Researcher: The target is a VRR-NUC domain-containing protein from Acetobacteraceae: MRRNRAEDILHTSIAKYLTLAEPEGFFWTSIENRRNGRNEGGRRKERGCKAGVPDILTIYRGSVLFLEVKSLKGRLQPSQKERIPEINNAGAGVVIVKSVEDVFHALTRKIVA

The starting minibinder is: SFEEALQKFWEKVVRKLRKGTLTKEDLEEGQKKIFETFPNLSEDDIRTVKLFVRTAKAYLEVASQ

Folding the sequences together gives this model.
Amino acid sequence: MRRNRAEDILHTSIAKYLTLAEPEGFFWTSIENRRNGRNEGGRRKERGCKAGVPDILTIYRGSVLFLEVKSLKGRLQPSQKERIPEINNAGAGVVIVKSVEDVFHALTRKIVA
Amino acid sequence: SFEEALQKFWEKVVRKLRKGTLTKEDLEEGQKKIFETFPNLSEDDIRTVKLFVRTAKAYLEVASQ
């Protein structure tokens, strides 16, 4: 269960930052992976949904970078620990972000690279 | 070169941000210097500089709240 108040607040702050920045040439979106009730879990798996996908997808100039939002106390869940290496092996990055500043560093590093 | 200048600009911005002294004026001045030094940049390179500055300004805005 990822839902705690500190992480929700941070995630919202990150979305506000990305919205304000309106980074032209970036595609970004939050990814919701626990929306519907208990019965939807089985249907999502049948459609190929995977637990542990990071919270935010970004794409810039063909390069994919996922952002995983964690509070200072937050820990990776087992499904996240499994998923992150799979994403890395497919050629995409995953960055753990614990502040809006972390997002600034991740984005600007990607922009100027 | 443009790439070196952009890297130096990024490093200066990060340094000032960590010290808490970064201003929107720093960002405008740095951008102006790059465009004055490199007047024949491609549209992609111009967009890169503007995107960096926009992203940094947005950070300053949310950090002030």
């Amino acid at each position: 269960m990822r839902r705690n108040r500190a992480e929700d607040i941070l995630h919202t702050s990150i979305a506000k930052y990305l919205t304000l920045a309106e980074p032209e040439g970036f595609f970004w979106t939050s990814i919701e992976n626990r929306r519907n009730g208990r019965n939807e879990g089985g249907r999502r798996k049948e459609r190929g949904c995977k637990a542990g996908v990071p919270d935010i997808l970004t794409i810039y100039r063909g390069s994919v970078l996922f952002l995983e939002v964690k509070s200072l106390k937050g820990r990776l869940q087992p499904s996240q620990k499994e998923r992150i290496p799979e994403i890395n092996n497919a050629g995409a990055g995953v960055v753990i972000v614990k502040s809006v500043e972390d997002v600034f560093h991740a984005l600007t590093r990607k922009i100027v690279a | 070169s443009f790439e070196e200048a952009l890297q130096k600009f990024w490093e200066k911005v990060v340094r000032k941000l960590r010290k808490g002294t970064l201003t929107k004026e720093d960002l405008e001045e740095g951008q102006k210097k790059i465009f004055e030094t490199f007047p024949n940049l491609s549209e992609d390179d111009i967009r890169t500089v503007k995107l960096f500055v926009r992203t940094a300004k947005a950070y300053l805005e949310v950090a002030s709240q």

Modeller: Every structure and effect on binding here is a computational prediction, not a measurement.

Researcher: Would the F52I/Y59E variant be a stronger or weaker candidate for binding?

Modeller: Much weaker, the prediction suggests. In the starting template, binder F52 rests against target T108 and V112, and binder Y59 against target Y17, V100, E101 and F104. The variant has no reliable pose. Losing both rings, or placing a carboxylate near E101, could be responsible.

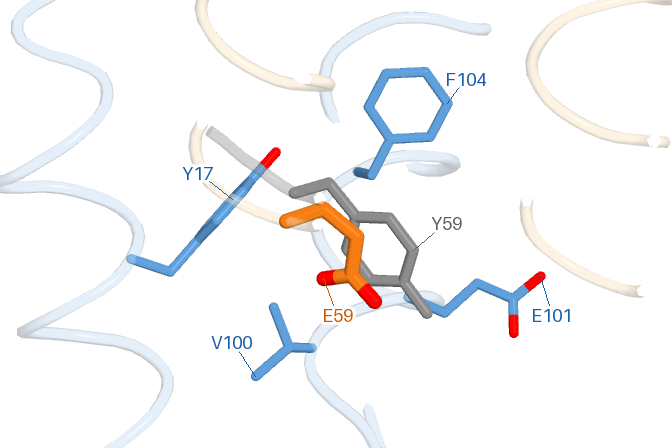
Y59E beside target Y17, V100, E101 and F104, with the old side chain gray, the new orange and target residues blue. Only one of the repeated predictions is pictured each time, with dashes for its possible hydrogen bonds; a bond that most other predictions lack is treated as absent in the text.

Researcher: Is V14E/R54M a weaker or stronger partner for the target?

Modeller: Far weaker, as modelled. Binder E14 hydrogen-bonds to target H105, which valine simply touched, but M54 loses arginine's hydrogen bond to the target's E22 backbone. Binder F52 and T55 also lose some contacts, so the cause is uncertain.

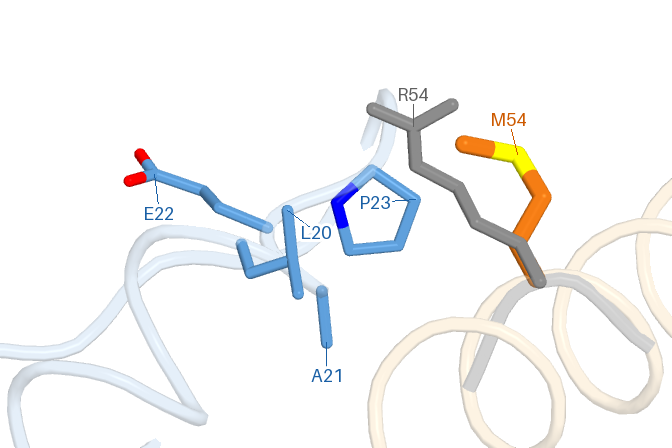
R54M near target L20, A21, E22 and P23.

Researcher: Would T48I/Y59L tighten or loosen the grip?

Modeller: Loosen it greatly, by prediction, and no dependable pose emerges. Isoleucine lacks the hydroxyl of binder T48, which hydrogen-bonds to target R61, and leucine lacks tyrosine's broad ring. Either might matter.

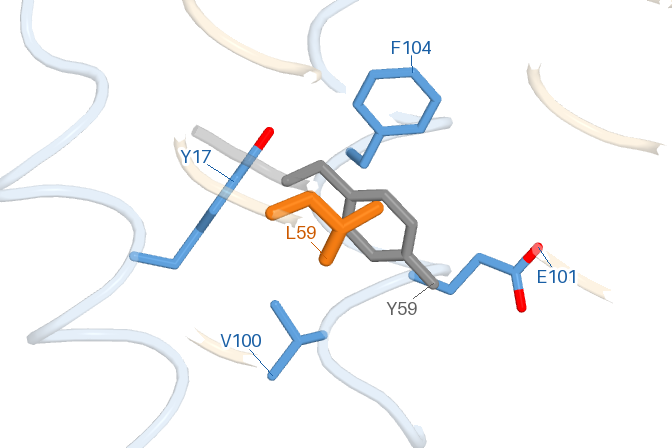
Y59L near target Y17, V100, E101 and F104.

Researcher: Would L51Q/Y59H be a stronger or weaker candidate?

Modeller: Much weaker, computationally. Binder L51 nestles among target P23, F26, Y60 and I111; glutamine keeps P23 and hydrogen-bonds to Y60 and the E24 backbone. Binder H59 retains tyrosine's partners, though its smaller, more polar ring may cover them poorly.

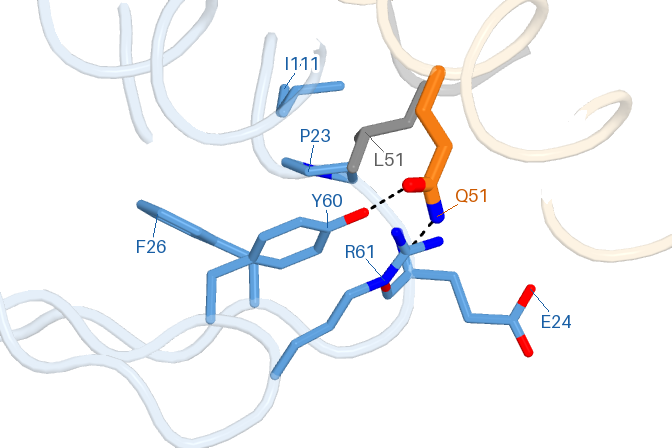
L51Q among target P23, E24, F26, Y60 and I111.

Researcher: Is T48I/Y59V a weaker or stronger partner?

Modeller: Far weaker, the model suggests. Binder I48 loses the hydrogen bond to target R61 and only grazes I111. Binder V59 reaches tyrosine's partners, but backbone hydrogen bonds elsewhere to target R61 and Y17 disappear, hinting that the helix sits less well.

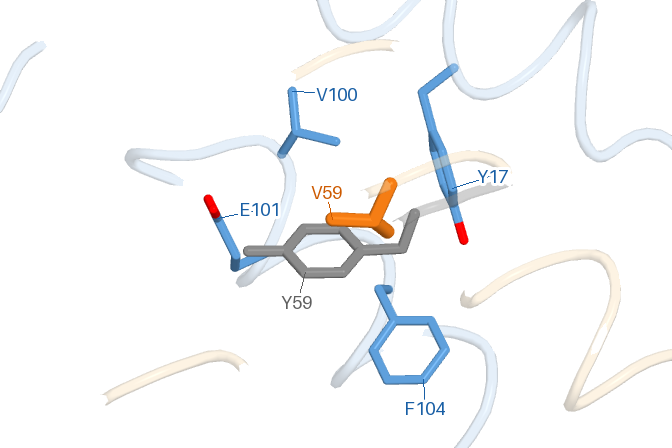
Y59V beside target Y17, V100, E101 and F104.

Researcher: Would W10V/S48 be next, with threonine replaced: does W10V/T48S tighten or loosen the grip?

Modeller: It is predicted to tighten it, and becomes the template. Binder V10 gives up tryptophan's hydrogen bond to target T108 and most of its packing. Binder S48 hydrogen-bonds to target Y60 as well as R61, and binder F52 gains target F104. Smaller side chains may let the helices settle differently, though neither substitution is tested alone.

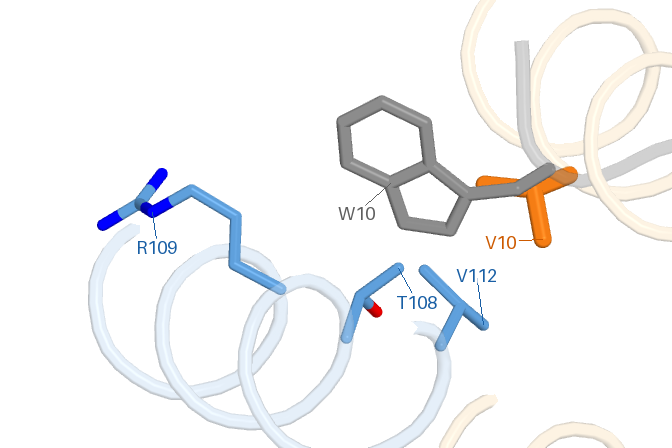
W10V near target T108, R109 and V112.

Researcher: Would L17V/T55I be a stronger or weaker candidate?

Modeller: Stronger, as computed, and both carry forward. Binder V17 keeps leucine's contacts with target E101 and F104. Binder I55 retains the backbone hydrogen bond to target Y17 and lies against F104, L107 and I111. That nonpolar patch plausibly suits isoleucine better than threonine.

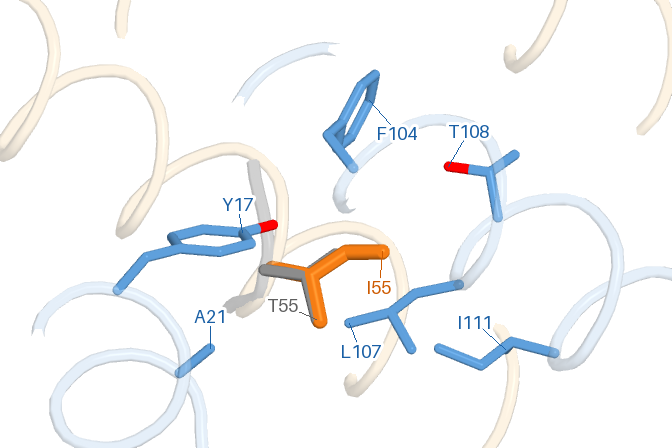
T55I among target Y17, F104, L107 and I111.

Researcher: Is S48Y/L51I/Y59K a weaker or stronger partner?

Modeller: Much weaker, by prediction. Binder Y48 leans on target R61 and binder I51 keeps leucine's partners, but K59 loses target Y17 and F104. Every replacement of binder Y59 has accompanied a large setback, suggesting its ring matters, although other substitutions always came along.

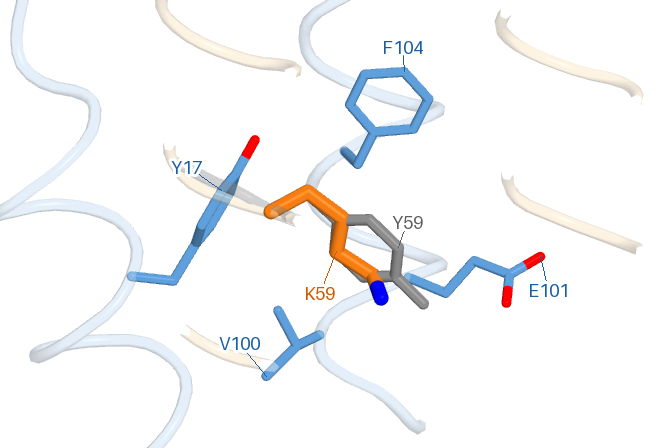
Y59K near target Y17, V100, E101 and F104.

Researcher: Would V10A/A56M/E61P tighten or loosen the grip?

Modeller: A sharp loosening is expected, with no trustworthy pose. In the template, these positions touch target V112, F104 and L20, respectively. Alanine might leave a gap, methionine might crowd F104, and proline could disrupt the binder's third helix.

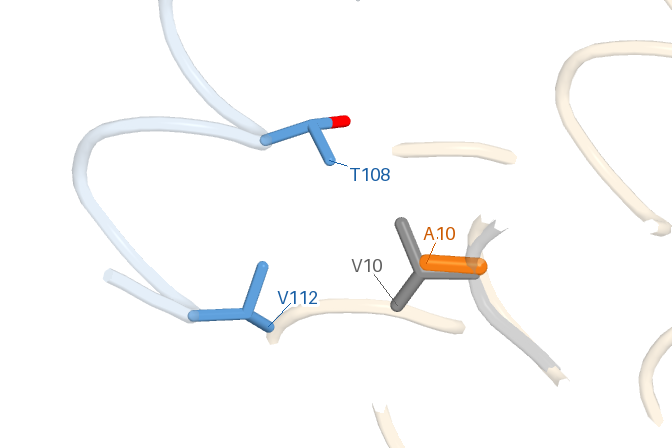
V10A, laid onto the template's pose, beside target T108 and V112.

Researcher: Would F52W/A58L/E61M be a stronger or weaker candidate?

Modeller: Weaker, as modelled. Binder W52 adds a hydrogen bond to target T108, but binder M61 scarcely reaches target L20, and binder R54 loses its bond to target E22. Binder L58 keeps alanine's partners, target Y17, L20 and A21, where extra bulk may push the helix outward.

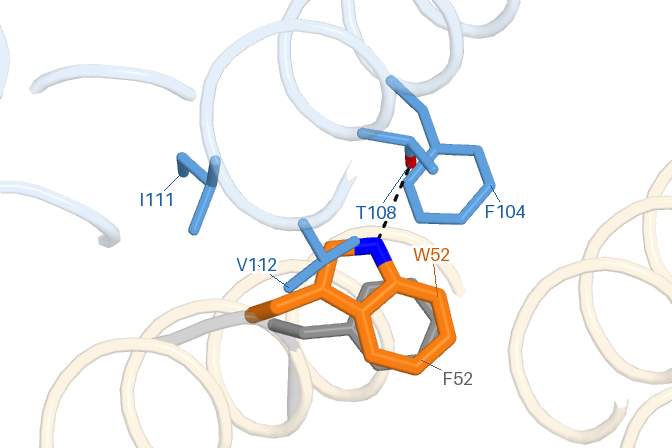
F52W among target F104, T108, I111 and V112.

Researcher: Is L51I/E61Q a weaker or stronger partner?

Modeller: Neither, by prediction, so the template stays. Binder I51 still meets target P23, Y60 and I111, and binder Q61 still meets target L20, a contact that presumably needs no charge.

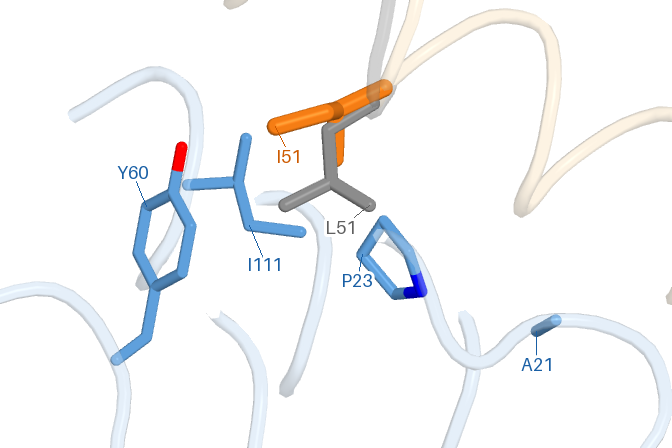
L51I beside target A21, P23, Y60 and I111.

Researcher: Would R18V/S48Q tighten or loosen the grip?

Modeller: Neither, the model suggests. Binder position 18 only brushes target E101 and H105 with either residue. Binder Q48 gains a hydrogen bond to the target's I111 backbone, perhaps merely replacing one with water.

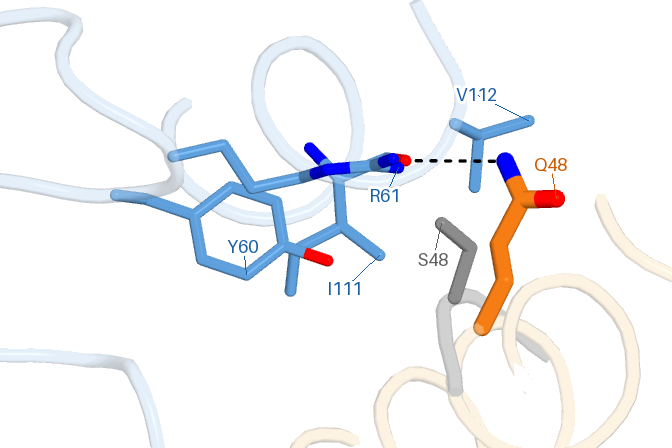
S48Q near target Y60, R61, I111 and V112.

Researcher: Would E61Q/V62L be a stronger or weaker candidate?

Modeller: Neither; it is computed to be about equivalent. Binder Q61 keeps target L20, while binder L62 extends valine's contact with target Y17 to K16 and L20. More coverage near the helix's end seems to add little.

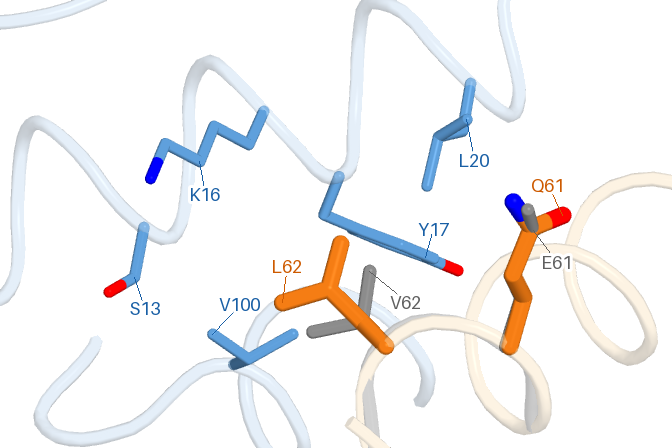
E61Q/V62L beside target K16, Y17 and L20.

Researcher: Is L51I/E61A a weaker or stronger partner?

Modeller: Apparently neither, as modelled. Binder I51 again preserves leucine's contacts, while A61 almost loses target L20. That suggests the binder's glutamate contributes little.

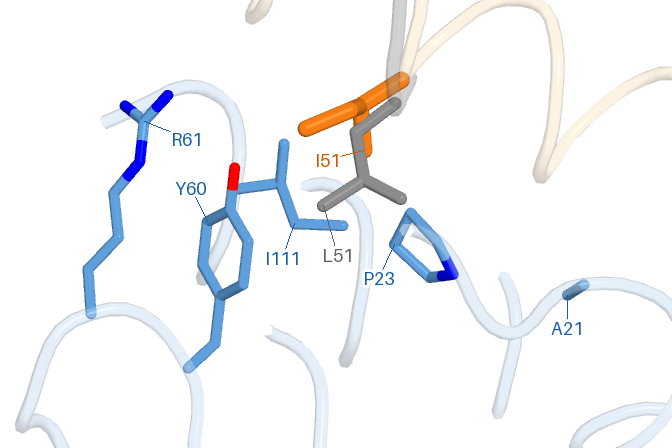
L51I near target P23, Y60, R61 and I111.

Researcher: Would A5D/L51N/R54K tighten or loosen the grip?

Modeller: Tighten it, by prediction, making this the template. Binder N51 keeps target P23 and I111 and adds hydrogen bonds to Y60 and the E24 backbone. Binder K54 loses arginine's bonds to the target's A21 and E22 backbone, and binder position 5 has no steady contact before or after. Asparagine's polar pairing is a plausible cause, but it is not isolated: glutamine made the same bonds in L51Q/Y59H, where histidine may have masked any benefit.

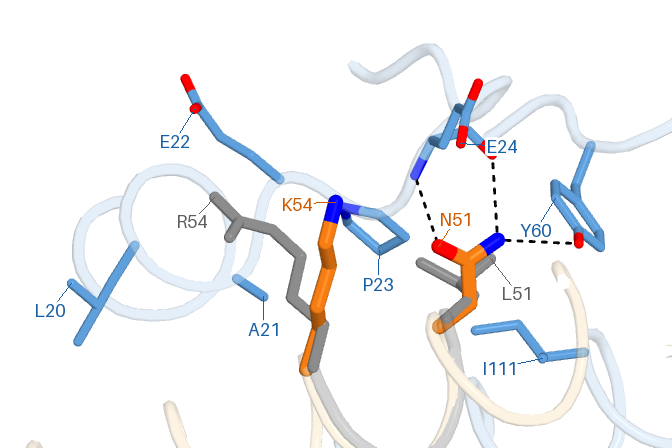
L51N/R54K beside target A21, E22, P23, E24, Y60 and I111.

Researcher: Would R47L/F52W/V62L be a stronger or weaker candidate?

Modeller: About equivalent, computationally. Binder L47 keeps target E24 and removes a positive charge near target R61. Binder W52 hydrogen-bonds to target T108, which binder I55 no longer touches, and binder L62 trades target V100 for K16 and L20. These changes may offset one another.

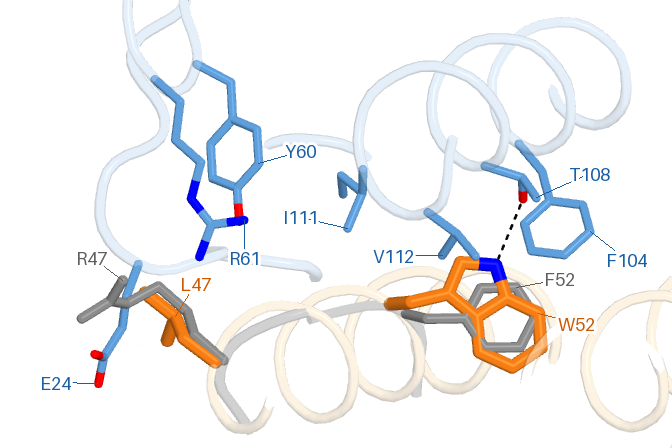
R47L/F52W near target E24, R61, F104, T108 and V112.

Researcher: Is S48D/V62M a weaker or stronger partner?

Modeller: Neither, the prediction suggests. Where serine hydrogen-bonded to target R61, binder D48 forms a salt bridge and also bonds to target Y60. Binder M62 trades target V100 for S13 and K16. The contacts don't explain the lack of gain.

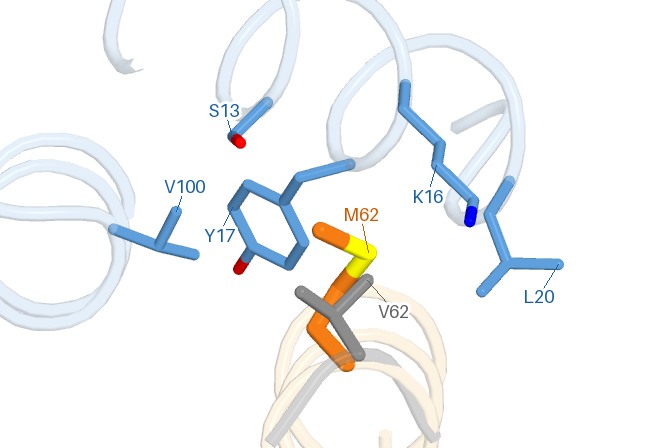
V62M beside target S13, K16, Y17 and V100.

Researcher: Would V14L/E61D tighten or loosen the grip?

Modeller: Little change is expected, so the template stays. Binder L14 settles against target F104, which valine only skimmed, but binder V17 loses that contact, possibly an even exchange. Binder D61 still touches target L20.

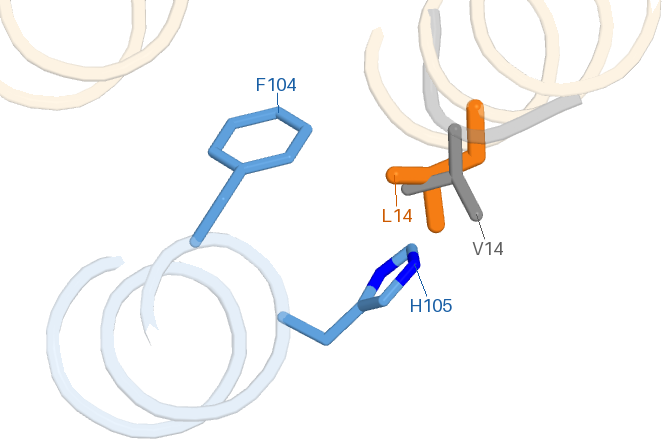
V14L near target F104 and H105.

Researcher: Which design comes out best overall?

Modeller: The one carrying A5D/W10V/L17V/T48S/L51N/R54K/T55I, predicted to be a far better binder than the start: SFEEDLQKFVEKVVRKVRKGTLTKEDLEEGQKKIFETFPNLSEDDIRSVKNFVKIAKAYLEVASQ

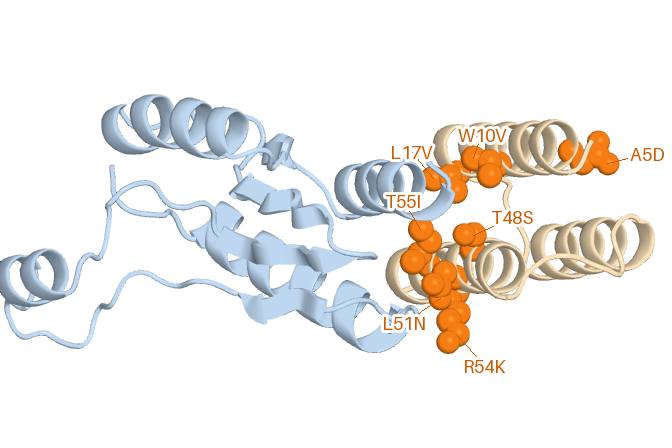
The final complex, with the target pale blue, the binder pale orange and side chains that differ from the start as orange spheres.

Researcher: What does this target want from a binder?

Modeller: The predictions favor a largely nonpolar face on the binder's third helix. Aromatic F52 and aliphatic I55 cover the target helix around F104 and T108, small A56 and A58 fit close in, and Y59 spans target Y17, V100, E101 and F104. From the first helix, modest aliphatic residues L6, V10 and V17 cover target V112 and F104. Toward the target's loops, short polar residues fit: binder N51 bonds to target E24 and Y60, and binder S48 to target R61.

They argue against replacing binder Y59 and, less firmly, against enlarging A56 or A58, putting proline in that helix, or combining V14E with R54M. Binder positions 61 and 62 accept several side chains, and extra hydrogen bonds or salt bridges do not reliably improve predicted binding. Because substitutions always came in groups, each single-position preference remains an inference.